# Fitting a nanobody to PqqD

A phenylalanine on a helix, beside a strand bearing two consecutive tyrosines, marked the site in this study. The target was coenzyme PQQ synthesis protein D (PqqD) from Bacillaceae, and the binder was a 123-residue nanobody.

Target sequence: MKMLSVDKLSMETTIVQSPGNIISDMDGETVMISIDNGKYYNLGTIGGHIWKSIKIPITINKLISKLTSEFDVEISECQQEVIPFLEQLLNENIIKIEKGL

Starting nanobody: DVQLVESGGGLVQPGGSLRLSCAASGRTFSVRAMGWFRQAPGKEREFIGAILWSYDFTYYALSEYGRFTISRDNSKNTLYLQMNSLRPEDTAVYYCAATDRPPGSEPEEFDYWGQGTLVTVSS

Here is the predicted structure of the unmutated complex.
Amino acid sequence: MKMLSVDKLSMETTIVQSPGNIISDMDGETVMISIDNGKYYNLGTIGGHIWKSIKIPITINKLISKLTSEFDVEISECQQEVIPFLEQLLNENIIKIEKGL
Amino acid sequence: DVQLVESGGGLVQPGGSLRLSCAASGRTFSVRAMGWFRQAPGKEREFIGAILWSYDFTYYALSEYGRFTISRDNSKNTLYLQMNSLRPEDTAVYYCAATDRPPGSEPEEFDYWGQGTLVTVSS
């Protein structure tokens, strides 16, 4: 079975939560179960904030701006940590790219 | 290069617990993720779980929900696998793996491997 190609993430890319995952808050950390993937995830504290921020479609540049403001970090540091995390979630189909709306 | 050495395997009774360790050495600054796999006789390597290096994010195969926990000690460059409520079907050689790219859960996505440590769960 061939793995589907995933579009490259850019700052203008709009992302949103995929539906169907089971979410639990465990002492400030977000735990997620994906039946489709046969996996469970501990998103941690910051990952939980990201998850909540993408409940409604948002561009990556706006997500970065929100996180840098909320956590008082430089944009480059935030990008270096957040982009690989979002790429991981996209590869797992836990988030999706929203085409035009 | 990165060298990985697993330890902590052994014989344990059903229902017991065991903690495996994986000591990493070499060019560890380039590691992006570390994980655990296992291989029972006659089977393919099976994903257990992984941790992303730069972020507080872990993920696991759902079949083991609630039984296994991955953690690490950055000061010792050591990855841990805590296994609870062990069953005979958990008998396998357990492998530590690492990669300098964000992986999924496939063995081919991990660049460095330890030699493995045998866990036997038997009553």

Every structure and change in binding described here was predicted, and none was measured. Residues are numbered sequentially along each chain, without an antibody numbering scheme.

In the starting model, the nanobody's second binding loop, CDR2, met target Phe85 and, with the adjoining framework, ran along the target strand from Gly38 to Asn42. The other loops, CDR1 and CDR3, reached target Glu87 and Gln88. Each trial mutated the best design so far, called the parent sequence.

Trial 1. The variant carrying p.Thr58Ile and p.Gly104Tyr was expected to bind less tightly than the parent sequence. In CDR2, Ile58 kept the backbone hydrogen bond to target Asn42. In CDR3, Gly104 had grazed target Gln88, Asn91 and Glu92, whereas tyrosine found no lasting contact. Neither mutation could be blamed alone, and both were dropped.

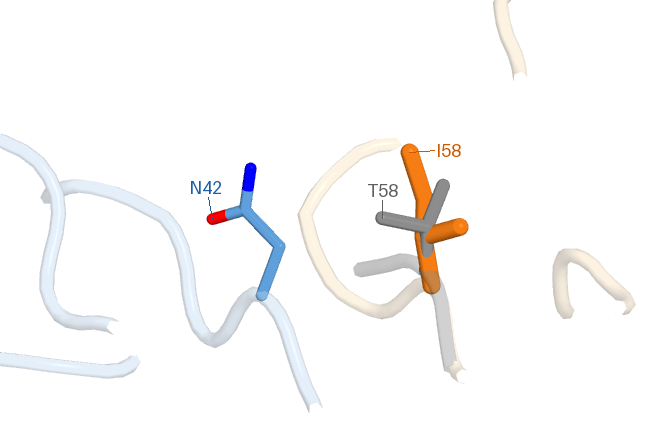
The p.Thr58Ile mutation beside target Asn42, with the old side chain in gray, the new in orange and the target in blue. Only one of the repeated predictions is pictured each time, with dashes for its possible hydrogen bonds; the text counts only contacts that most of the models share.

Trial 2. When introduced into the nanobody, p.Thr58Ser improved predicted binding and was kept. Serine lacks threonine's methyl group but made the same backbone hydrogen bond to target Asn42, so the contacts did not explain the gain.

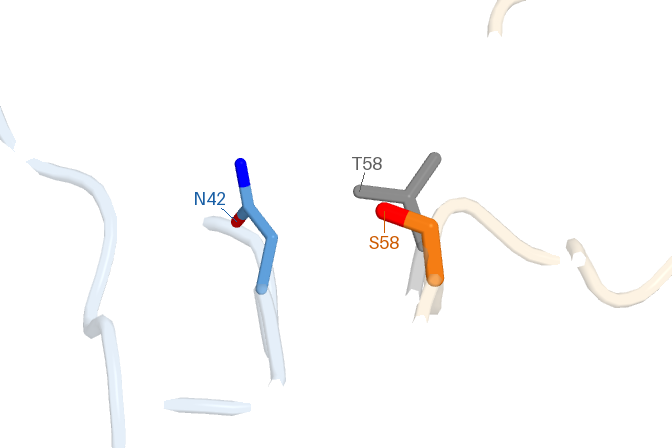
The p.Thr58Ser mutation beside target Asn42.

Trial 3. With p.Arg32His and p.Arg101Phe, modelled recognition of the target was better, and both joined the parent sequence. In CDR1, position 32 traded a salt bridge with target Glu87 for packing against Pro84 and a hydrogen bond to Gln88. Position 101 in CDR3 had no stable contact before or after. Binder Tyr59 also gained contact with target Lys39, and binder Pro102 with Gln88 and Asn91, suggesting a closer overall fit.

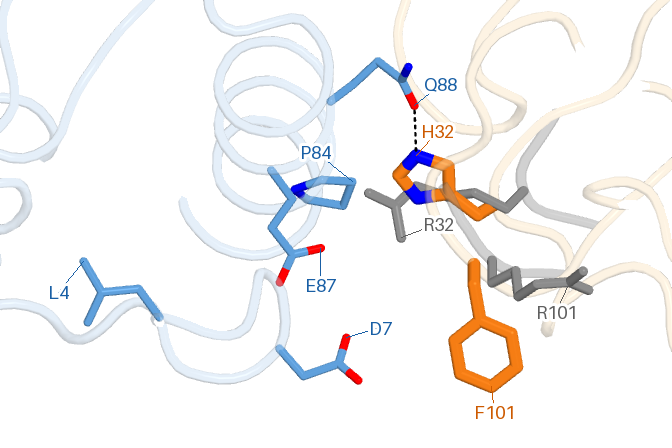
The p.Arg32His and p.Arg101Phe mutations, with target residues including Pro84, Glu87 and Gln88.

Trial 4. For p.Phe57Lys, computed binding was far lower. This CDR2 phenylalanine had nestled among target Tyr41, Leu43, Phe85, Gln88 and Leu89. The variant could not be placed reliably on the target, plausibly because such a greasy patch suits an aromatic ring much better than a charged amine.

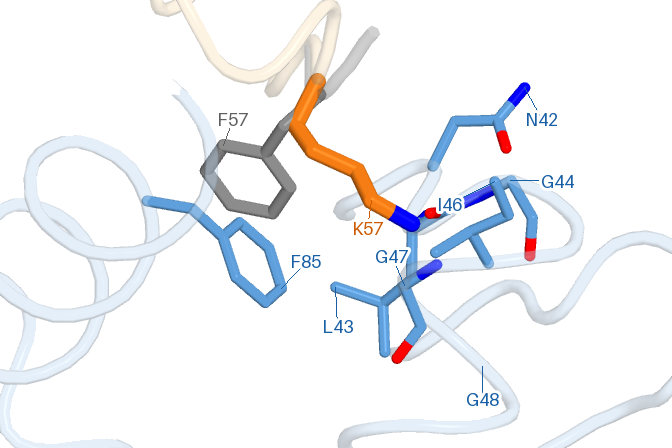
The p.Phe57Lys variant laid onto the parent's pose, near target Leu43, Ile46 and Phe85.

Trial 5. The variant with p.Pro103Lys and p.Ser105Asp was expected to bind about as well as the parent sequence, which stayed in place. In CDR3, Lys103 preserved the backbone hydrogen bonds to target Gln88 and Asn91, while Asp105 turned a glancing contact with target Lys39 into a salt bridge. However, binder Tyr59 lost its packing against Lys39, and binder Pro102 against Gln88, perhaps cancelling any benefit.

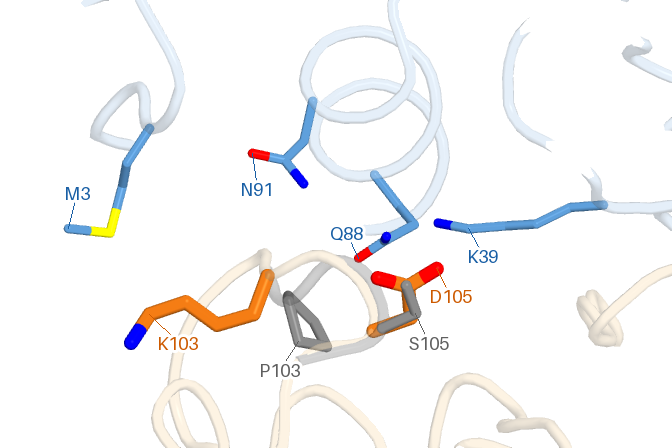
The p.Pro103Lys and p.Ser105Asp mutations with target Lys39, Gln88 and Asn91.

Trial 6. Introduced together, p.Tyr55Val and p.Ser58Thr had little effect on predicted binding and were not retained. Tyr55 in CDR2 had touched target Ile46, Gly47, Glu81 and Phe85 and hydrogen-bonded to the Gly47 backbone; valine reached only Phe85. Thr58 kept the backbone bond to target Asn42. The contacts left it unclear why so much could be lost at no apparent cost.

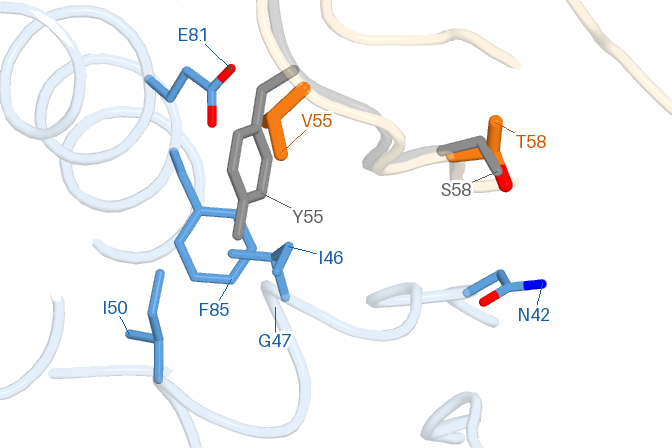
The p.Tyr55Val and p.Ser58Thr mutations with target Asn42, Ile46, Gly47, Glu81 and Phe85.

Trial 7. With p.Phe57Gln and p.Pro102Arg, modelled recognition was far poorer. Phe57 had occupied the hydrophobic patch around target Phe85, and Pro102 in CDR3 had rested against target Val6, Glu87, Gln88 and Asn91. No dependable arrangement of the complex emerged. Given trial 4, losing the ring may have been enough, although the arginine could have contributed.

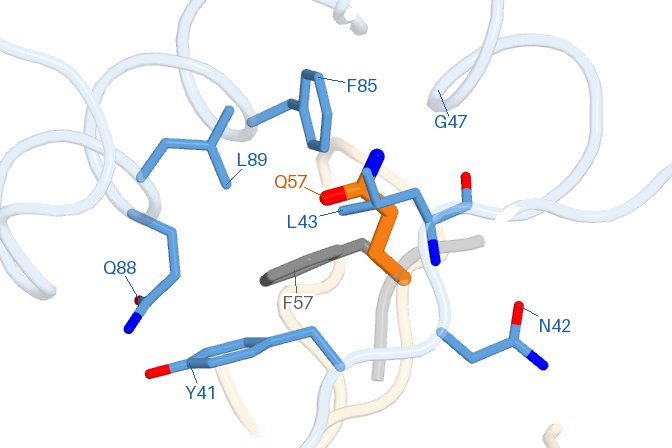
The p.Phe57Gln mutation laid onto the parent's pose, among target Tyr41, Leu43, Phe85 and Leu89.

Trial 8. For p.Tyr59Asp, predicted binding was far lower. Tyr59 in CDR2 had lain against target Lys39, Tyr41 and Gln88, and without it the nanobody's placement became uncertain. A short, charged aspartate probably could not replace a broad ring spanning strand and helix.

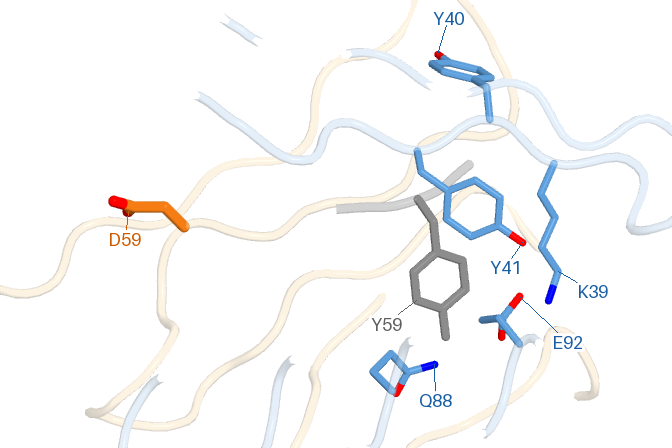
The p.Tyr59Asp variant laid onto the parent's pose, near target Lys39, Tyr41 and Gln88.

Trial 9. The p.Leu52Ser variant was expected to bind less tightly than the parent sequence. Leu52 in CDR2 had leaned on target Phe85 and Gln88, while the smaller, polar serine made no persistent contact. Binder His32 also lost its hold on Pro84 and Gln88, and binder Tyr55 its bond to Gly47, suggesting that leucine supported its neighbours.

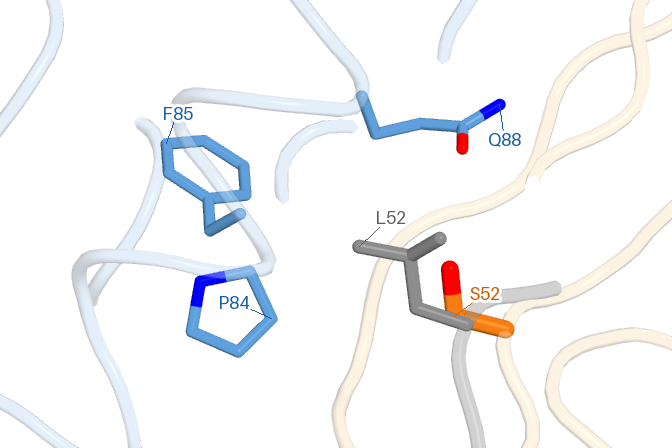
The p.Leu52Ser mutation facing target Pro84, Phe85 and Gln88.

Trial 10. Introducing p.Tyr55Met and p.Ser58Leu left computed binding about the same, and neither was carried forward. Methionine gave up the hydrogen bond to target Gly47 but packed against Ile46, Ile50, Glu81 and Phe85. Leu58 added packing to its backbone bond with target Asn42, and binder Ser54 gained contacts with Glu81 and Pro84. These additions may have balanced the loss.

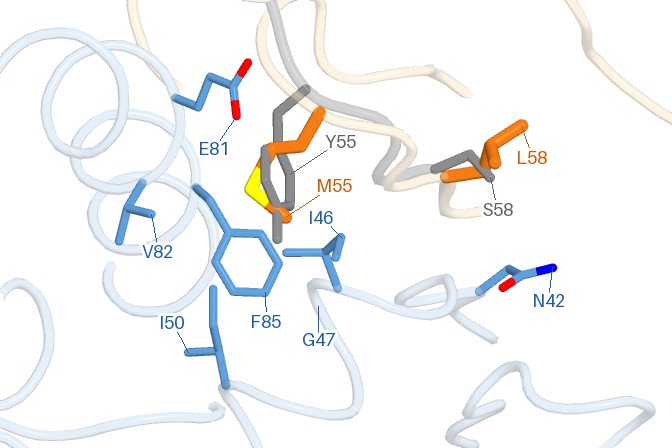
The p.Tyr55Met and p.Ser58Leu mutations with target Asn42, Ile46, Ile50, Glu81 and Phe85.

Trial 11. In the p.His32Thr variant, predicted recognition was far poorer. Histidine had met target Pro84 and hydrogen-bonded to Gln88; threonine, probably too short, did neither. Binder Pro102 also came away from target Gln88 and Asn91, so the disturbance extended into CDR3.

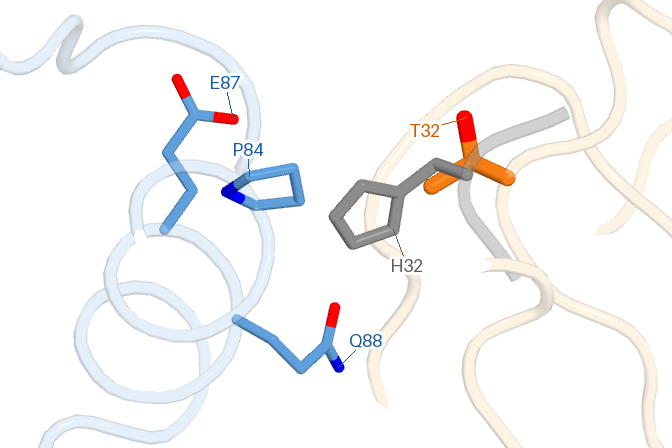
The p.His32Thr mutation facing target Pro84, Glu87 and Gln88.

Trial 12. For p.His32Tyr, predicted binding was higher, and the variant became the parent sequence. Tyrosine packed against both target Pro84 and Gln88 and hydrogen-bonded to their backbones. Its longer, hydroxyl-tipped ring apparently fitted the helix better than histidine did. Meanwhile, binder Tyr55 shifted its packing from target Gly47 to Leu43 and Gly44, and binder Pro102 lost contact with Gln88.

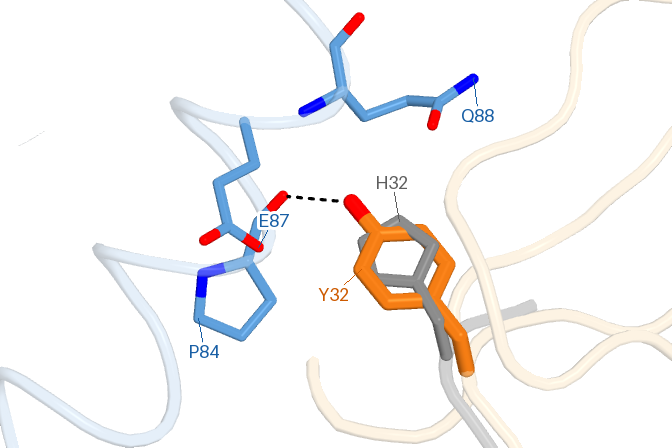
The p.His32Tyr mutation facing target Pro84, Glu87 and Gln88.

Trial 13. The p.Leu52Phe variant was expected to bind far less tightly than the parent sequence. Phenylalanine kept leucine's contact with target Gln88 but lost Phe85, and binder Tyr32 lost its bonds to the helix backbone and its packing against Pro84. Together with trial 9, this suggested a space sized for leucine, which serine underfilled and phenylalanine crowded.

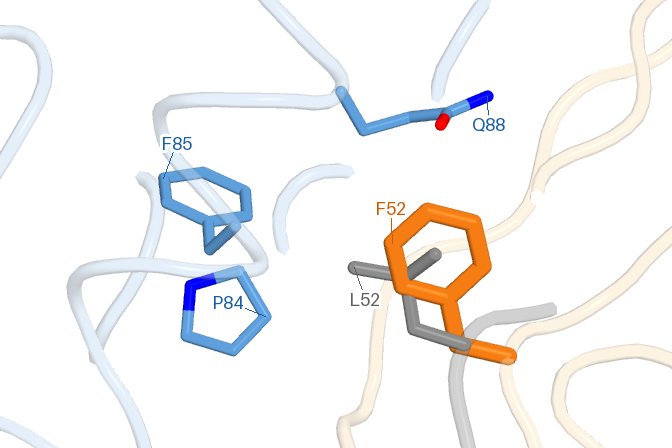
The p.Leu52Phe mutation facing target Pro84, Phe85 and Gln88.

Trial 14. When introduced alone, the reversion p.Phe101Arg had essentially no effect on modelled binding, so Phe101 stayed. Neither side chain engaged the target consistently. This pointed to position 32 as the likely source of the gain in trial 3, although that position now held tyrosine.

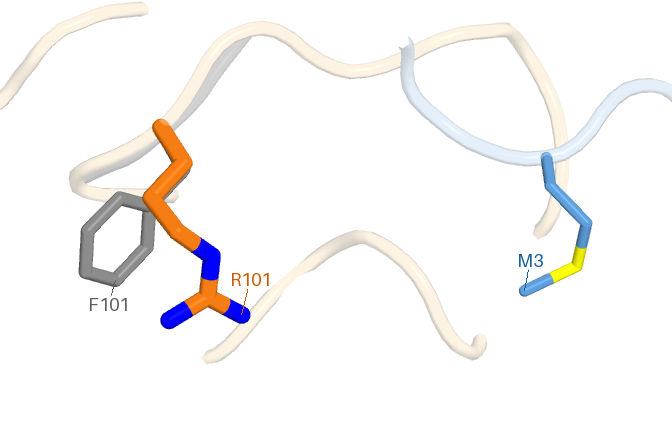
The p.Phe101Arg mutation with target Met3.

Trial 15. In the p.Gly104Glu variant, computed recognition was poorer. Like glycine, glutamate only brushed target Lys39, Asn91 and Glu92, adding a faint contact with Lys2 but no salt bridge. Binder Tyr55 lost its packing against target Gly44 and its bonds to the Thr45 and Ile46 backbones. Replacing a flexible glycine may have altered how the nanobody sat.

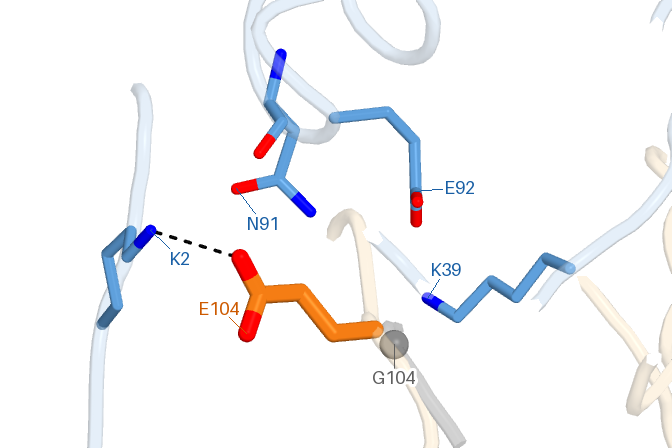
The p.Gly104Glu mutation with target Lys2, Lys39, Asn91 and Glu92.

Trial 16. For p.Asp56His, predicted binding was lower. Asp56 in CDR2 had sat against target Gly44 and hydrogen-bonded to both the backbone and side chain of Thr45. Histidine merely skimmed Asn42, Leu43 and Gly44, and binder Tyr55 lost its contacts with the latter two. A compact carboxylate seemed better suited to accepting hydrogen bonds from this loop.

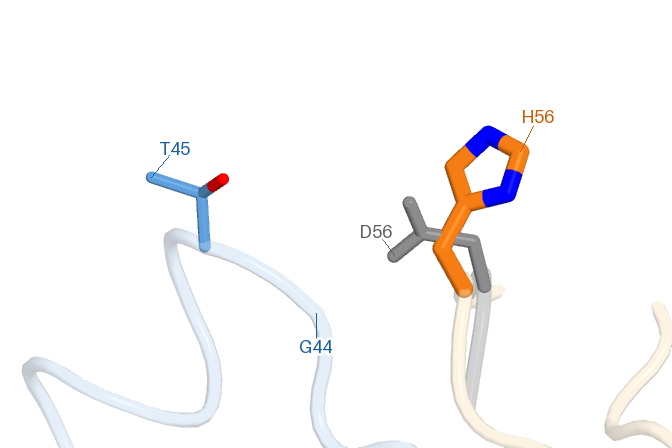
The p.Asp56His mutation beside target Gly44 and Thr45.

Trial 17. The p.Asp56Thr variant was expected to bind far less tightly than the parent sequence. The bonds to target Thr45 vanished again, leaving only light contacts, and binder Tyr55 again let go of Leu43 and Gly44. Being small and polar was apparently insufficient, though the contacts did not show why threonine fared worse than histidine.

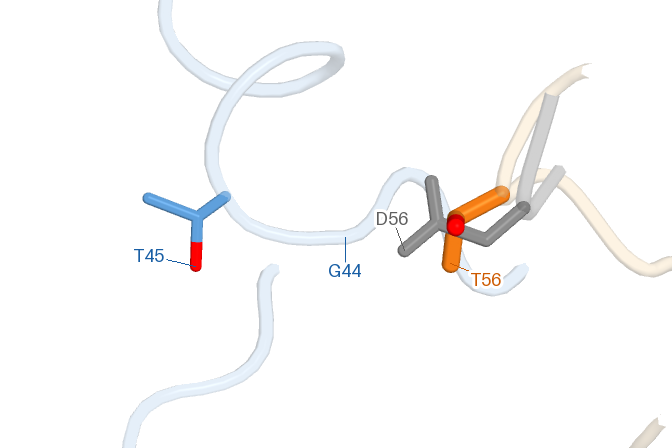
The p.Asp56Thr mutation beside target Gly44 and Thr45.

Trial 18. Introduced together, p.Ser54Met and p.Gly104Gln impaired predicted binding. Ser54 in CDR2 had grazed target Gln80, Glu81 and Pro84, while methionine found no regular partner. Gln104 and binder Pro102 gained hydrogen bonds to target Asn91, but binder Tyr55 lost Leu43 and Gly44. That loss may have outweighed the new bonds, and either mutation could have caused it.

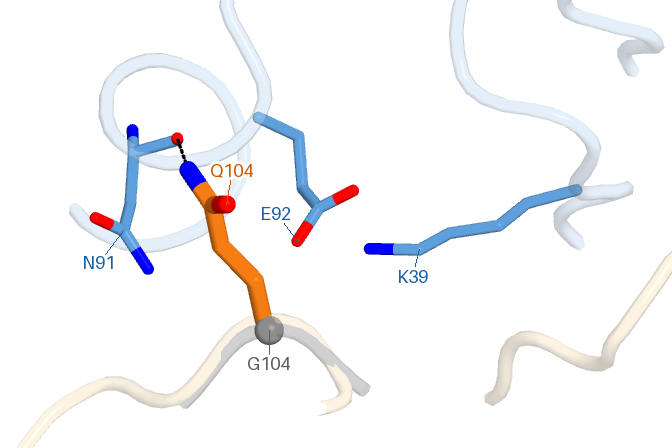
The p.Gly104Gln mutation with target Lys39, Asn91 and Glu92.

Trial 19. In the p.Phe57Asn variant, modelled recognition was far poorer. The ring had contacted target Tyr41, Asn42, Leu43, Phe85, Gln88 and Leu89, and asparagine yielded no trustworthy complex. As with lysine and glutamine, a polar side chain probably could not satisfy this largely hydrophobic surface.

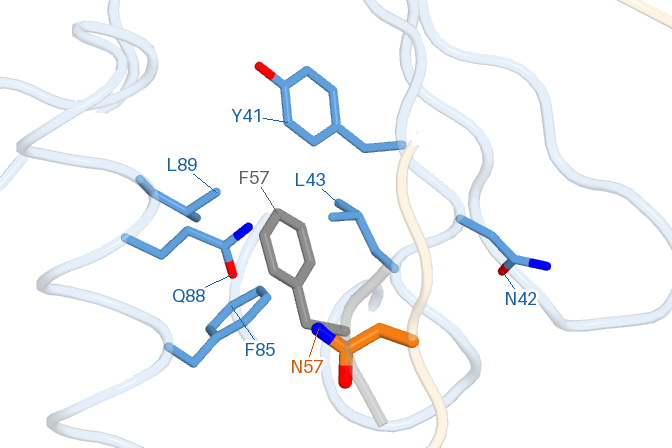
The p.Phe57Asn variant laid onto the parent's pose, among target Tyr41, Leu43, Phe85 and Leu89.

The best design was the one from trial 12, carrying p.Arg32Tyr, p.Thr58Ser and p.Arg101Phe relative to the start. It was predicted to bind far better than the starting nanobody, with a confidently modelled interface.

Final nanobody: DVQLVESGGGLVQPGGSLRLSCAASGRTFSVYAMGWFRQAPGKEREFIGAILWSYDFSYYALSEYGRFTISRDNSKNTLYLQMNSLRPEDTAVYYCAATDFPPGSEPEEFDYWGQGTLVTVSS

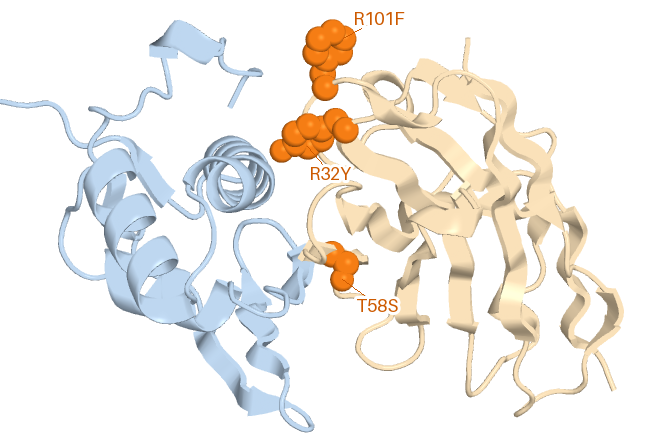
The final complex, with the target in pale blue, the nanobody in pale orange and the side chains that differ from the start as orange spheres.

Against PqqD, the predictions favored a binder built around CDR2, with aromatic Phe57 in the patch formed by target Tyr41, Leu43, Phe85 and Leu89. Around it, they favored a broad ring at binder position 59, a medium-sized hydrophobic leucine at 52 and an aspartate at 56 to engage target Thr45. At binder position 32, they preferred a ring able to hydrogen-bond to the target helix, with tyrosine the best tried. Binder Ser58, Tyr60 and Leu62 paired with the target strand through their backbones, while Pro102 and Pro103 held CDR3 near target Asn91.

The predictions disfavored polar replacements at binder position 57, aspartate at 59, threonine at 32, serine or phenylalanine at 52, and loss of the carboxylate at 56. Every variant that replaced binder Gly104 also fared worse, though only glutamate was tested alone. Positions 55, 103 and 105 tolerated change in paired mutations, as did 101 on its own. New contacts at the rim brought no predicted advantage when existing ones loosened in exchange.